The target was an HTH arsR-type domain-containing protein from the Parcubacteria group: MQKLEKAFKALANTKRLQIIRFLLKNKGMSVGEIAEEIETSLKSTSKHLLTLYHAEFLEKDRVHGLTLYNLSGNLGDVERMAVNSIQKHKG

The starting binder was an antibody Fv: VH: EVQLQESGPGLVKPSETLSLTCTVSGFSVAGFVFSWVRQPPGKGLEWLGVMYAEGNTEYNSVFKSRLTISKDNSKNQVSLKLSSVTAADTAVYYCARLRAPGLEPAYWGQGTLVTVSS VL: DIVLTQSPDSLAVSLGERATINCRASESVLEDGETLLHWFQQKPGQPPKLLIYRASNRASGIPDRFSGSGSRTDFTLTISSLQAEDVAVYYCHQNKKSPSTFGGGTKVEIK

Structure prediction before any mutation:
Amino acid sequence: MQKLEKAFKALANTKRLQIIRFLLKNKGMSVGEIAEEIETSLKSTSKHLLTLYHAEFLEKDRVHGLTLYNLSGNLGDVERMAVNSIQKHKG
Amino acid sequence: EVQLQESGPGLVKPSETLSLTCTVSGFSVAGFVFSWVRQPPGKGLEWLGVMYAEGNTEYNSVFKSRLTISKDNSKNQVSLKLSSVTAADTAVYYCARLRAPGLEPAYWGQGTLVTVSS
Amino acid sequence: DIVLTQSPDSLAVSLGERATINCRASESVLEDGETLLHWFQQKPGQPPKLLIYRASNRASGIPDRFSGSGSRTDFTLTISSLQAEDVAVYYCHQNKKSPSTFGGGTKVEIK
Repeated sequence: MQKLEKAFKALANTKRLQIIRFLLKNKGMSVGEIAEEIETSLKSTSKHLLTLYHAEFLEKDRVHGLTLYNLSGNLGDVERMAVNSIQKHKG
Repeated sequence: EVQLQESGPGLVKPSETLSLTCTVSGFSVAGFVFSWVRQPPGKGLEWLGVMYAEGNTEYNSVFKSRLTISKDNSKNQVSLKLSSVTAADTAVYYCARLRAPGLEPAYWGQGTLVTVSS
Repeated sequence: DIVLTQSPDSLAVSLGERATINCRASESVLEDGETLLHWFQQKPGQPPKLLIYRASNRASGIPDRFSGSGSRTDFTLTISSLQAEDVAVYYCHQNKKSPSTFGGGTKVEIK
């Protein structure tokens, strides 16, 4: 139940839903590129990414001094349902 | 929108230090990777170095003893210093923002000409 | 250092004809499944403009007459039907190994 609660709490924010939608279309994005897309500060974007990462929506890799984010390849059922809903959302 | 603009003195005397600034708008320097590239008049492109997002640098070994790249997050600037210049350092100097994940230089400034002359 | 050798140094092509530019790397530019070889166009008085990234990917806003191909060390930029606005110098660029390097350039002119 705590893992499920963390997943739903991670999704309860417009900027974090936008991040997920952006990463559905774009692989290997840095904090700067994500901040640019969602029109938010680097500090705020980093906090959003950490929240999503700890909720297991994201994976990250370190490349040339950048941390690059991707959607996790190992999404659970609830997380996959949420991601599918975001992908189909118009607007 | 993403914009980069190089600025600095157009003329530098031999043996002095060339100092250039790349001022960016539409984004914060703190979250991106930058390169400096130069082009002597009528010649090809020459990579000088890179400033990574966390503040570490890599320099072309040809220049590394004379070259410093720095960044100032509060001024939204990346800077270049090249010491002990000669006529061979006369060139158009460009800053570029690299694009993840491959770090190709996708966004370029207009460039600034620096002439080294007495 | 990875040396990029472009050929030819200059090329004169009639309007509407195919232009082919080659770039040979002194060692592989492949890293983790990605080919780190890029193509730039530079018109007089302008900064370089990214045309093709990672060997074959057309950058945003680049016409589909531009294409890139090749693997490991041998690369080709093709302009399928040369237009007047394509008169420029073309550079290949690698950023697989530090220092990043550029080819010597290929000047494309109208015949």

The target site comprised helical residues Val31, Gly32, Glu33, Glu36 and Leu42, strand residues Leu66 and Leu68, and loop residues Lys27 to Ser30, His64 and Gly65. Numbering ran sequentially along each chain. Every structure and every effect on binding came from a model's assessment of the predicted interface, and none was measured.

At the start, heavy-chain Phe32 and Val33 in CDR-H1 lay against target Gly32/Glu33 and Leu66, respectively. In CDR-H2, heavy-chain Tyr52 met target His64, and heavy-chain Glu54 formed a salt bridge with target Arg62. In CDR-H3, heavy-chain Arg97 paired with target Glu36, heavy-chain Ala100 made a backbone hydrogen bond to target Glu33, and heavy-chain Leu103 rested on target His64. Each design was made from the best sequence so far, the parent sequence.

Heavy-chain Glu54Ser and Arg97Val together had a strongly negative predicted effect. Neither the small hydroxyl of serine nor the hydrocarbon of valine could sustain the salt bridges to target Arg62 and Glu36, and no reliable pose emerged. Lost charge pairing was a plausible cause, although the substitutions were not separated.

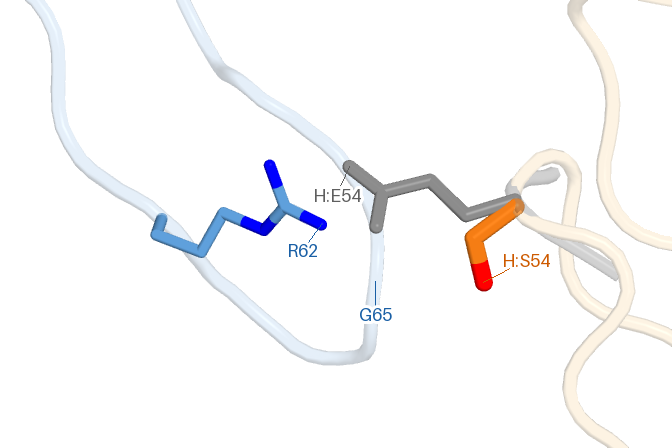
Heavy-chain Glu54Ser, laid onto the parent pose near target Arg62 and Gly65, with the old side chain gray, the new one orange and target residues blue. Dashes in these pictures mark polar contacts in a single prediction; the text goes by what most predictions agree on, which may be fewer bonds.

For heavy-chain Phe27Tyr with Gly31Asn, the predicted effect was negative. The phenylalanine had grazed target Glu36, and the glycine had lain loosely beside target Ser30, Gly32, Leu42 and Leu66. Both substitutions added polar groups to CDR-H1, but the complex was too uncertain to show which was unfavorable.

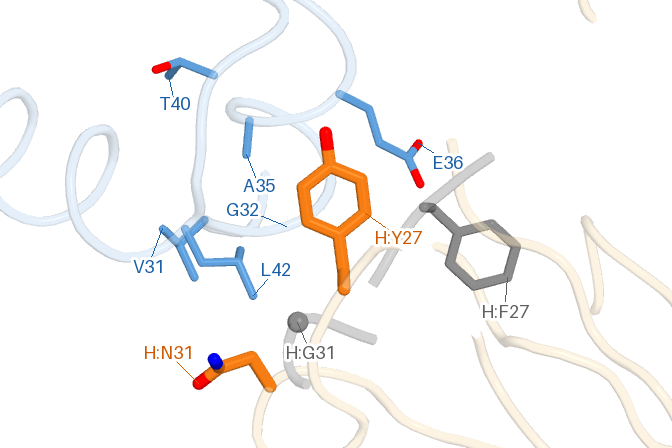
Heavy-chain Gly31Asn and Phe27Tyr with target Val31, Gly32, Glu36 and Leu42.

Heavy-chain Phe27Asp alone had a negative predicted effect. It replaced an aromatic ring with a carboxylate near target Glu36. Charge repulsion or poorer support of the loop could have been responsible, though there was no dependable pose to check either idea.

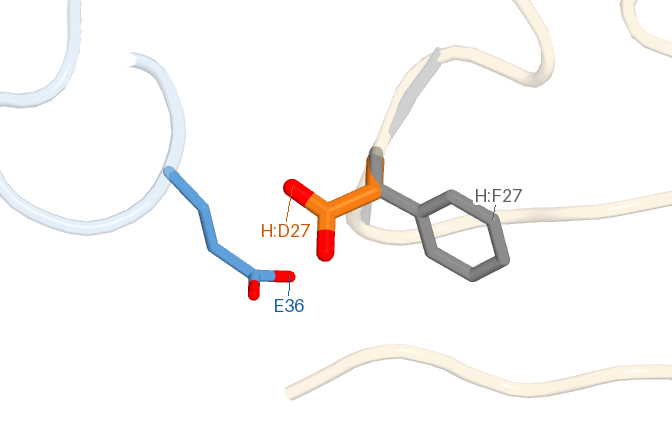
Heavy-chain Phe27Asp, laid onto the parent pose beside target Glu36.

The predicted effect of heavy-chain Gly31Tyr with Ala100Asn was positive, and both entered the parent sequence. The tyrosine packed against target Leu42, offering that hydrophobic residue a ring where there had been no side chain. The asparagine kept the backbone bond to target Glu33, added a side-chain hydrogen bond to it, and lay against target Glu33 and Leu68.

Elsewhere, heavy-chain Glu54 and Pro101 gained packing with target His64 and Lys27, respectively, while heavy-chain Val33 and Leu103 eased away from target Leu66 and His64. The improvement could not be assigned to either substitution alone.

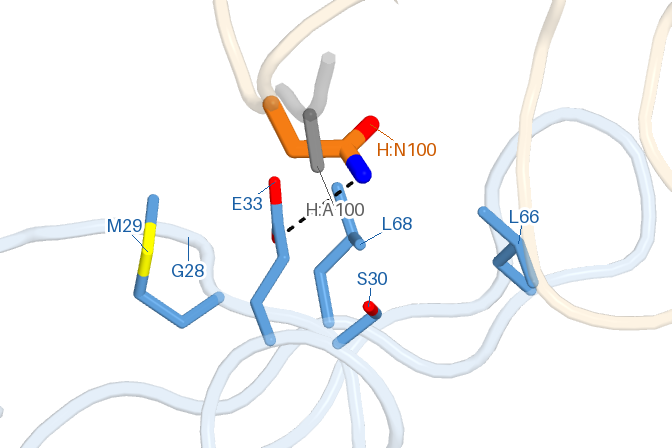
Heavy-chain Ala100Asn with target Ser30, Glu33, Leu66 and Leu68.

Combining heavy-chain Tyr31His, Phe32Leu, Tyr52Phe and Leu103Trp gave a large negative predicted effect. The first three altered rings that had rested on target Leu42, Gly32 and His64, and the fourth added bulk near that histidine. The antibody could no longer be placed with confidence, leaving individual contributions unknown.

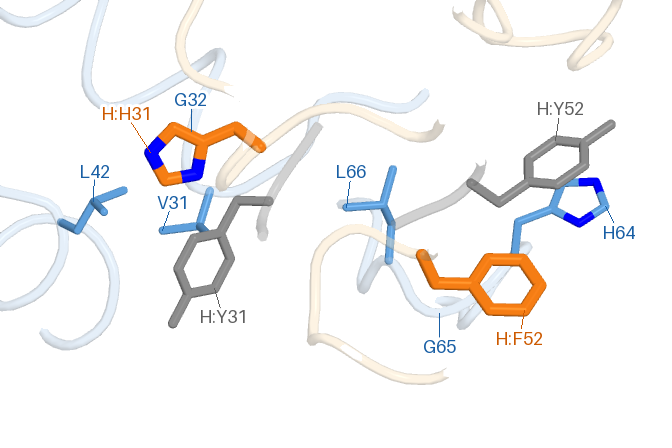
Heavy-chain Tyr31His and Tyr52Phe with target Val31, Leu42, His64 and Gly65.

Heavy-chain Glu54Asp had a positive predicted effect and was carried forward. In the parent sequence, the glutamate had packed against target His64 and Gly65 and hydrogen-bonded to the glycine's backbone. Aspartate kept the packing, while the hydrogen bond now ran between its own backbone and that of target His64. The shorter side chain may have let the two loops fit more closely without giving up the charge.

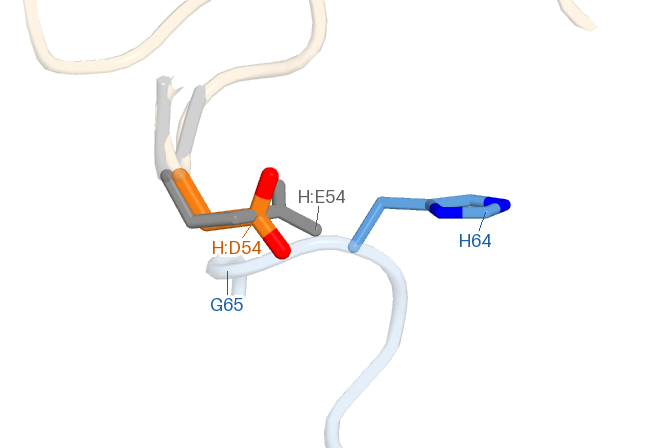
Heavy-chain Glu54Asp with target His64 and Gly65.

With heavy-chain Asp54Tyr, the predicted effect was strongly negative. The aspartate's close fit against target His64 and Gly65 gave way to an unresolved arrangement. A bulky, neutral ring probably suited this turn less well than a short acid, although size and charge changed together.

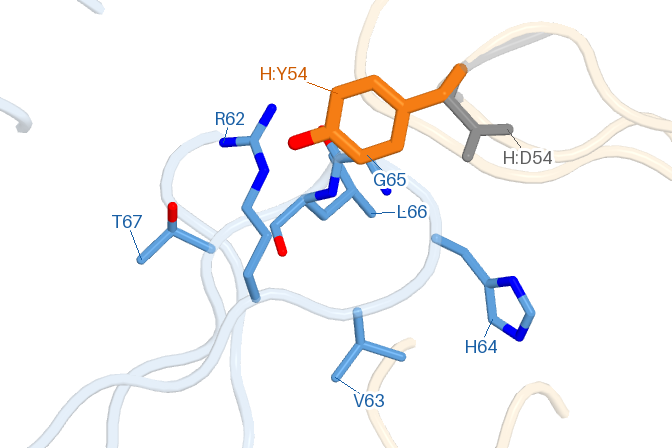
Heavy-chain Asp54Tyr, laid onto the parent pose near target Arg62 to Thr67.

Light-chain Glu31Lys, in CDR-L1, produced a positive predicted effect and joined the parent sequence. Neither residue touched the target consistently, so contacts did not explain the gain. An indirect influence of the charge reversal remained a conjecture.

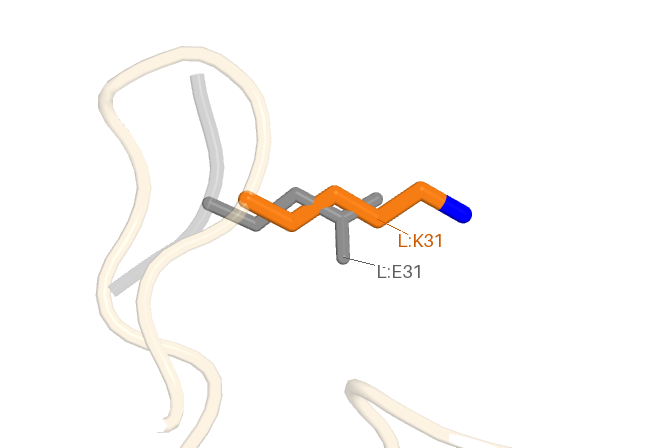
Light-chain Glu31Lys, with no target residue close enough to be drawn.

A design carrying heavy-chain Tyr52Ser, Arg99Lys, Asn100Tyr and Pro101Ser had a strongly negative predicted effect. In that order, the original residues had packed against target His64, bonded to target Asn26, engaged target Glu33 and Leu68, and covered target Lys27 and Gly28. No credible pose survived these simultaneous changes to CDR-H2 and CDR-H3, and no single cause could be identified.

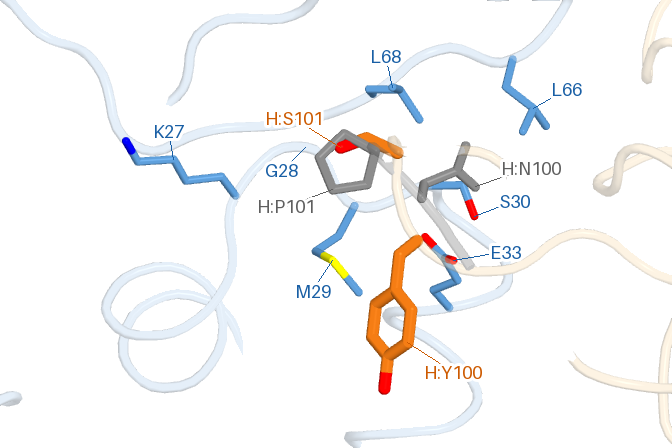
Heavy-chain Asn100Tyr and Pro101Ser with target Lys27, Gly28, Glu33 and Leu68.

For heavy-chain Tyr31Phe, Phe32His, Asp54Gln and Arg99Met, the predicted effect was also strongly negative. They changed the rings facing target Leu42 and Gly32/Glu36, lengthened and neutralized the residue beside target His64, and removed the group that had bonded to target Asn26. The resulting geometry was too uncertain to apportion the damage.

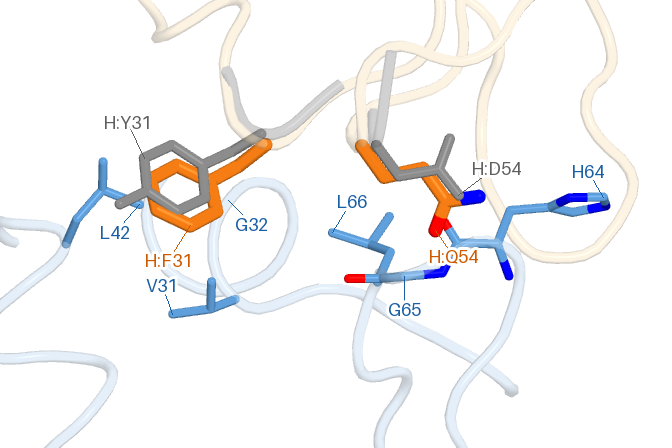
Heavy-chain Tyr31Phe and Asp54Gln with target Val31, Leu42, His64 and Gly65.

Pairing heavy-chain Pro101Arg with light-chain Glu34Asp had a large negative predicted effect. The proline had sat against target Lys27 and Gly28, whereas the light-chain glutamate had no lasting target contact. That made the proline substitution the likelier cause, though the poorly defined complex could not confirm it.

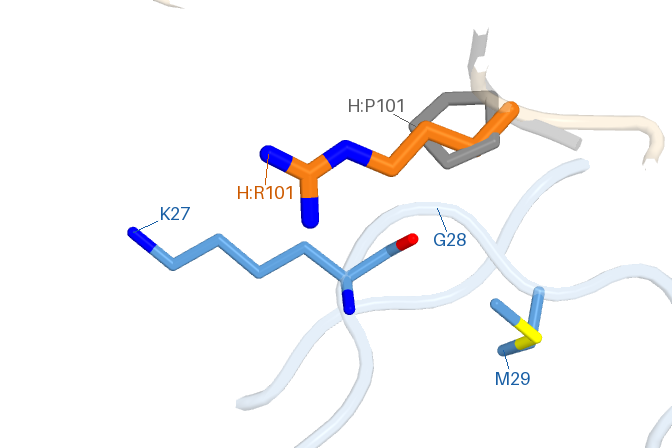
Heavy-chain Pro101Arg with target Lys27, Gly28 and Met29.

On its own, heavy-chain Pro101Arg had a strongly negative predicted effect. It was thus sufficient to unsettle the pose without the light-chain substitution. In this parent sequence, proline's constrained backbone may have held CDR-H3 in a shape that fitted target Lys27 and Gly28.

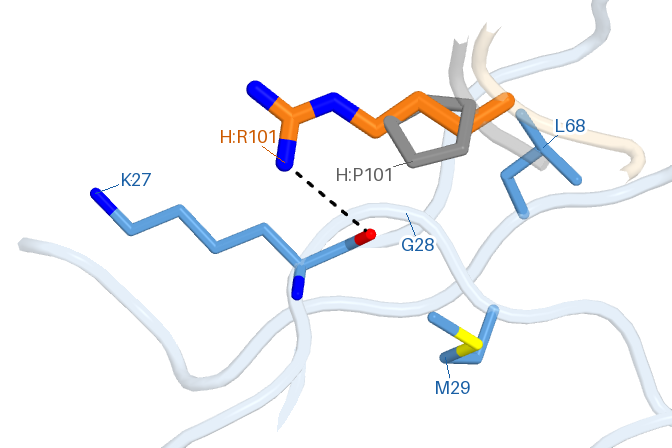
Heavy-chain Pro101Arg with target Lys27, Gly28, Met29 and Leu68.

The predicted effect of heavy-chain Arg97Trp with Leu98Arg was strongly negative. Tryptophan could not keep the salt bridge to target Glu36, and the new arginine replaced a leucine that had only brushed target Glu33. No trustworthy pose resulted, suggesting that a positive charge moved one residue along did not compensate in this pairing.

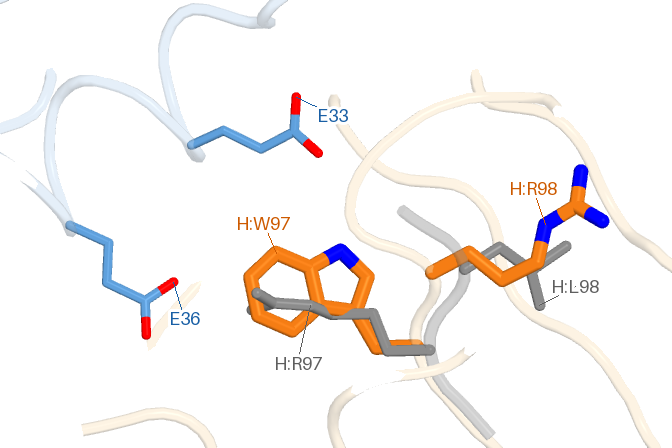
Heavy-chain Arg97Trp and Leu98Arg with target Glu33 and Glu36.

Heavy-chain Tyr52Asp gave a negative predicted effect. The aspartate still touched target His64, and heavy-chain Ala53 gained a backbone bond with that histidine and packing against target Gly65. Heavy-chain Asp54 exchanged its packing on target His64 for a salt bridge with target Arg62. These additions apparently did not make up for losing a broad aromatic surface beside the histidine ring.

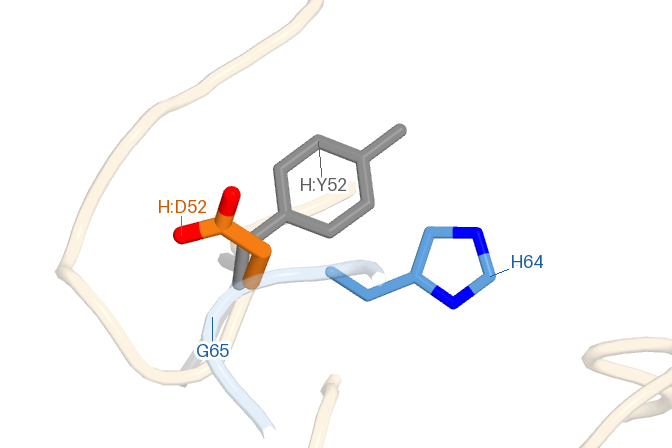
Heavy-chain Tyr52Asp with target His64 and Gly65.

Together, heavy-chain Asn100Ala, Pro101Arg, Gly102Thr and Ala106Gln had a positive predicted effect, and this design became the parent sequence. The restored alanine gave up asparagine's side-chain contacts but bonded through its backbone to target Glu33 and His64. The arginine hydrogen-bonded to the backbone of target Lys27 and lay along target Lys27, Gly28 and Leu68. Heavy-chain positions 102 and 106 had no persistent target contact before or after.

Outside CDR-H3, heavy-chain Tyr31 reached target Val31, and heavy-chain Ala53 gained a backbone bond with target His64 and packing on target Gly65, while heavy-chain Asp54 lost its packing on the histidine. The arginine that had been harmful alone was therefore accommodated here. Its smaller neighbor or the replacement of a flexible glycine may have reshaped the loop, but no design isolated these possibilities.

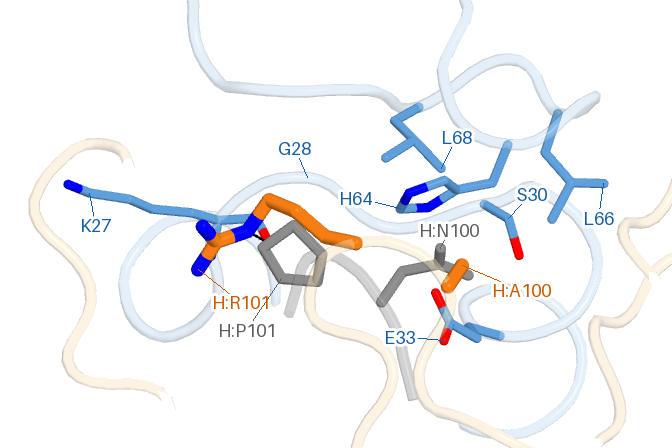
Heavy-chain Asn100Ala and Pro101Arg with target Lys27, Gly28, Glu33, His64 and Leu68.

For heavy-chain Phe32Leu with Val33Leu, the predicted effect was negative. Heavy-chain Leu32 lost the ring's contacts with target Gly32 and Glu36. Heavy-chain Leu33 packed more fully than valine on target His64 and Leu66, and heavy-chain Phe27 reached target Ala35 and Leu42. A flat ring over the helix's glycine may have been worth more than this new packing, though the substitutions were tested only jointly here.

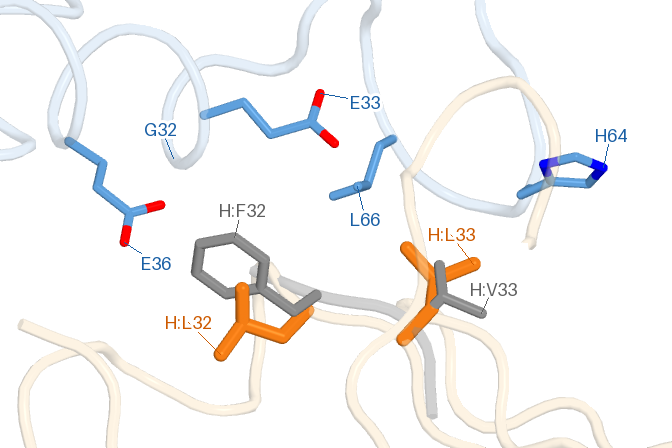
Heavy-chain Val33Leu and Phe32Leu with target Gly32, Glu36, His64 and Leu66.

Heavy-chain Arg99Trp with Arg101Ser had a negative predicted effect. In the parent sequence, heavy-chain Arg99 had formed a salt bridge with target Glu33, bonded to the backbone of target Lys27 and Gly28, and touched target Met29. Tryptophan offered only packing against target Met29 and Glu33, and the short serine reached only target Gly28. Heavy-chain Tyr31, Ala53 and Ala100 also lost contacts, although heavy-chain Asp54 re-engaged target His64. Loss of the arginines' polar interactions was a reasonable explanation.

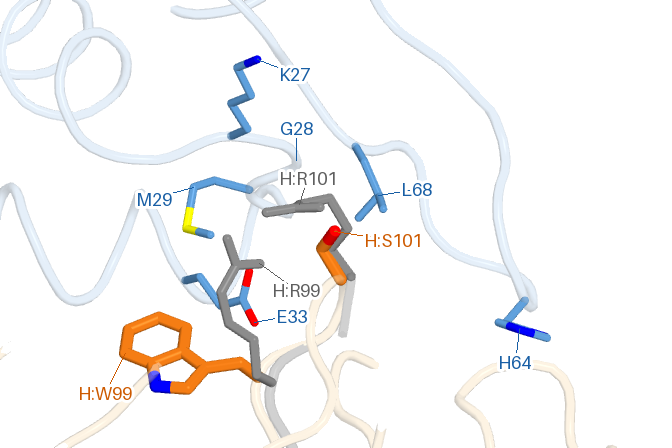
Heavy-chain Arg99Trp and Arg101Ser with target Lys27, Gly28, Met29, Glu33 and Leu68.

The predicted effect of heavy-chain Arg97Lys was strongly negative. Lysine retained the salt bridge to target Glu36, so the contacts did not account for the drop. Arginine's flat guanidinium group, with its longer reach and richer hydrogen bonding, may have mattered beyond its charge.

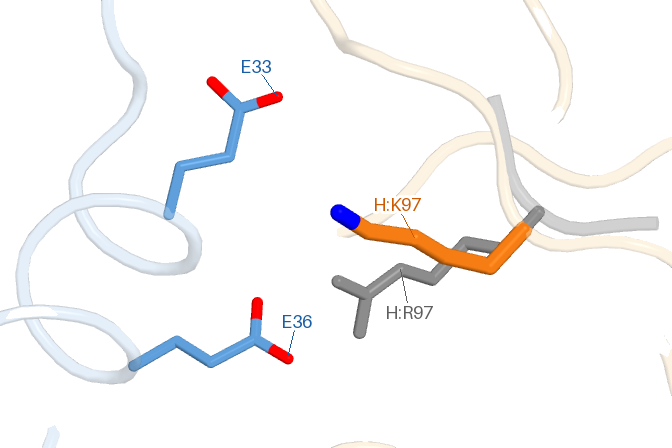
Heavy-chain Arg97Lys with target Glu33 and Glu36.

The best design overall was: VH: EVQLQESGPGLVKPSETLSLTCTVSGFSVAYFVFSWVRQPPGKGLEWLGVMYADGNTEYNSVFKSRLTISKDNSKNQVSLKLSSVTAADTAVYYCARLRARTLEPQYWGQGTLVTVSS VL: DIVLTQSPDSLAVSLGERATINCRASESVLKDGETLLHWFQQKPGQPPKLLIYRASNRASGIPDRFSGSGSRTDFTLTISSLQAEDVAVYYCHQNKKSPSTFGGGTKVEIK

It carried heavy-chain Gly31Tyr, Glu54Asp, Pro101Arg, Gly102Thr and Ala106Gln, plus light-chain Glu31Lys, with heavy-chain position 100 back at alanine. Relative to the start, the predicted effect on binding was strongly positive, and the interface was modelled with confidence.

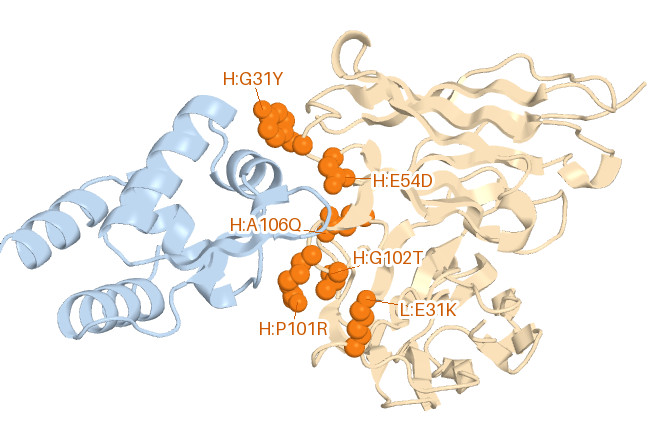
The whole final complex, with the target pale blue, the binder pale orange and side chains that differ from the start as orange spheres.

The predictions favored an arginine-rich CDR-H3 facing the target's acidic helix and the preceding loop. The clearest preference was for heavy-chain Arg97 against target Glu36, where even lysine fared much worse. Heavy-chain Arg99 and Arg101 together engaged target Glu33 and the backbone around target Lys27, with a small Ala100 between them bonding through its main chain.

They also favored aromatic rings at heavy-chain position 31 against target Val31 and Leu42, position 32 over target Gly32 and Glu36, and position 52 beside target His64, although only the last was tested alone. At the target's His64/Gly65 turn, the preferred arrangement combined a backbone bond from heavy-chain Ala53, a short aspartate at heavy-chain position 54 and packing from heavy-chain Leu103. Lysine was preferred to glutamate at light-chain position 31 for no evident structural reason.

The predictions disfavored replacing heavy-chain Arg97, introducing aspartate at heavy-chain positions 27 or 52, and placing a bulky ring at heavy-chain position 54. Arginine at heavy-chain position 101 was favored only alongside the accompanying CDR-H3 substitutions.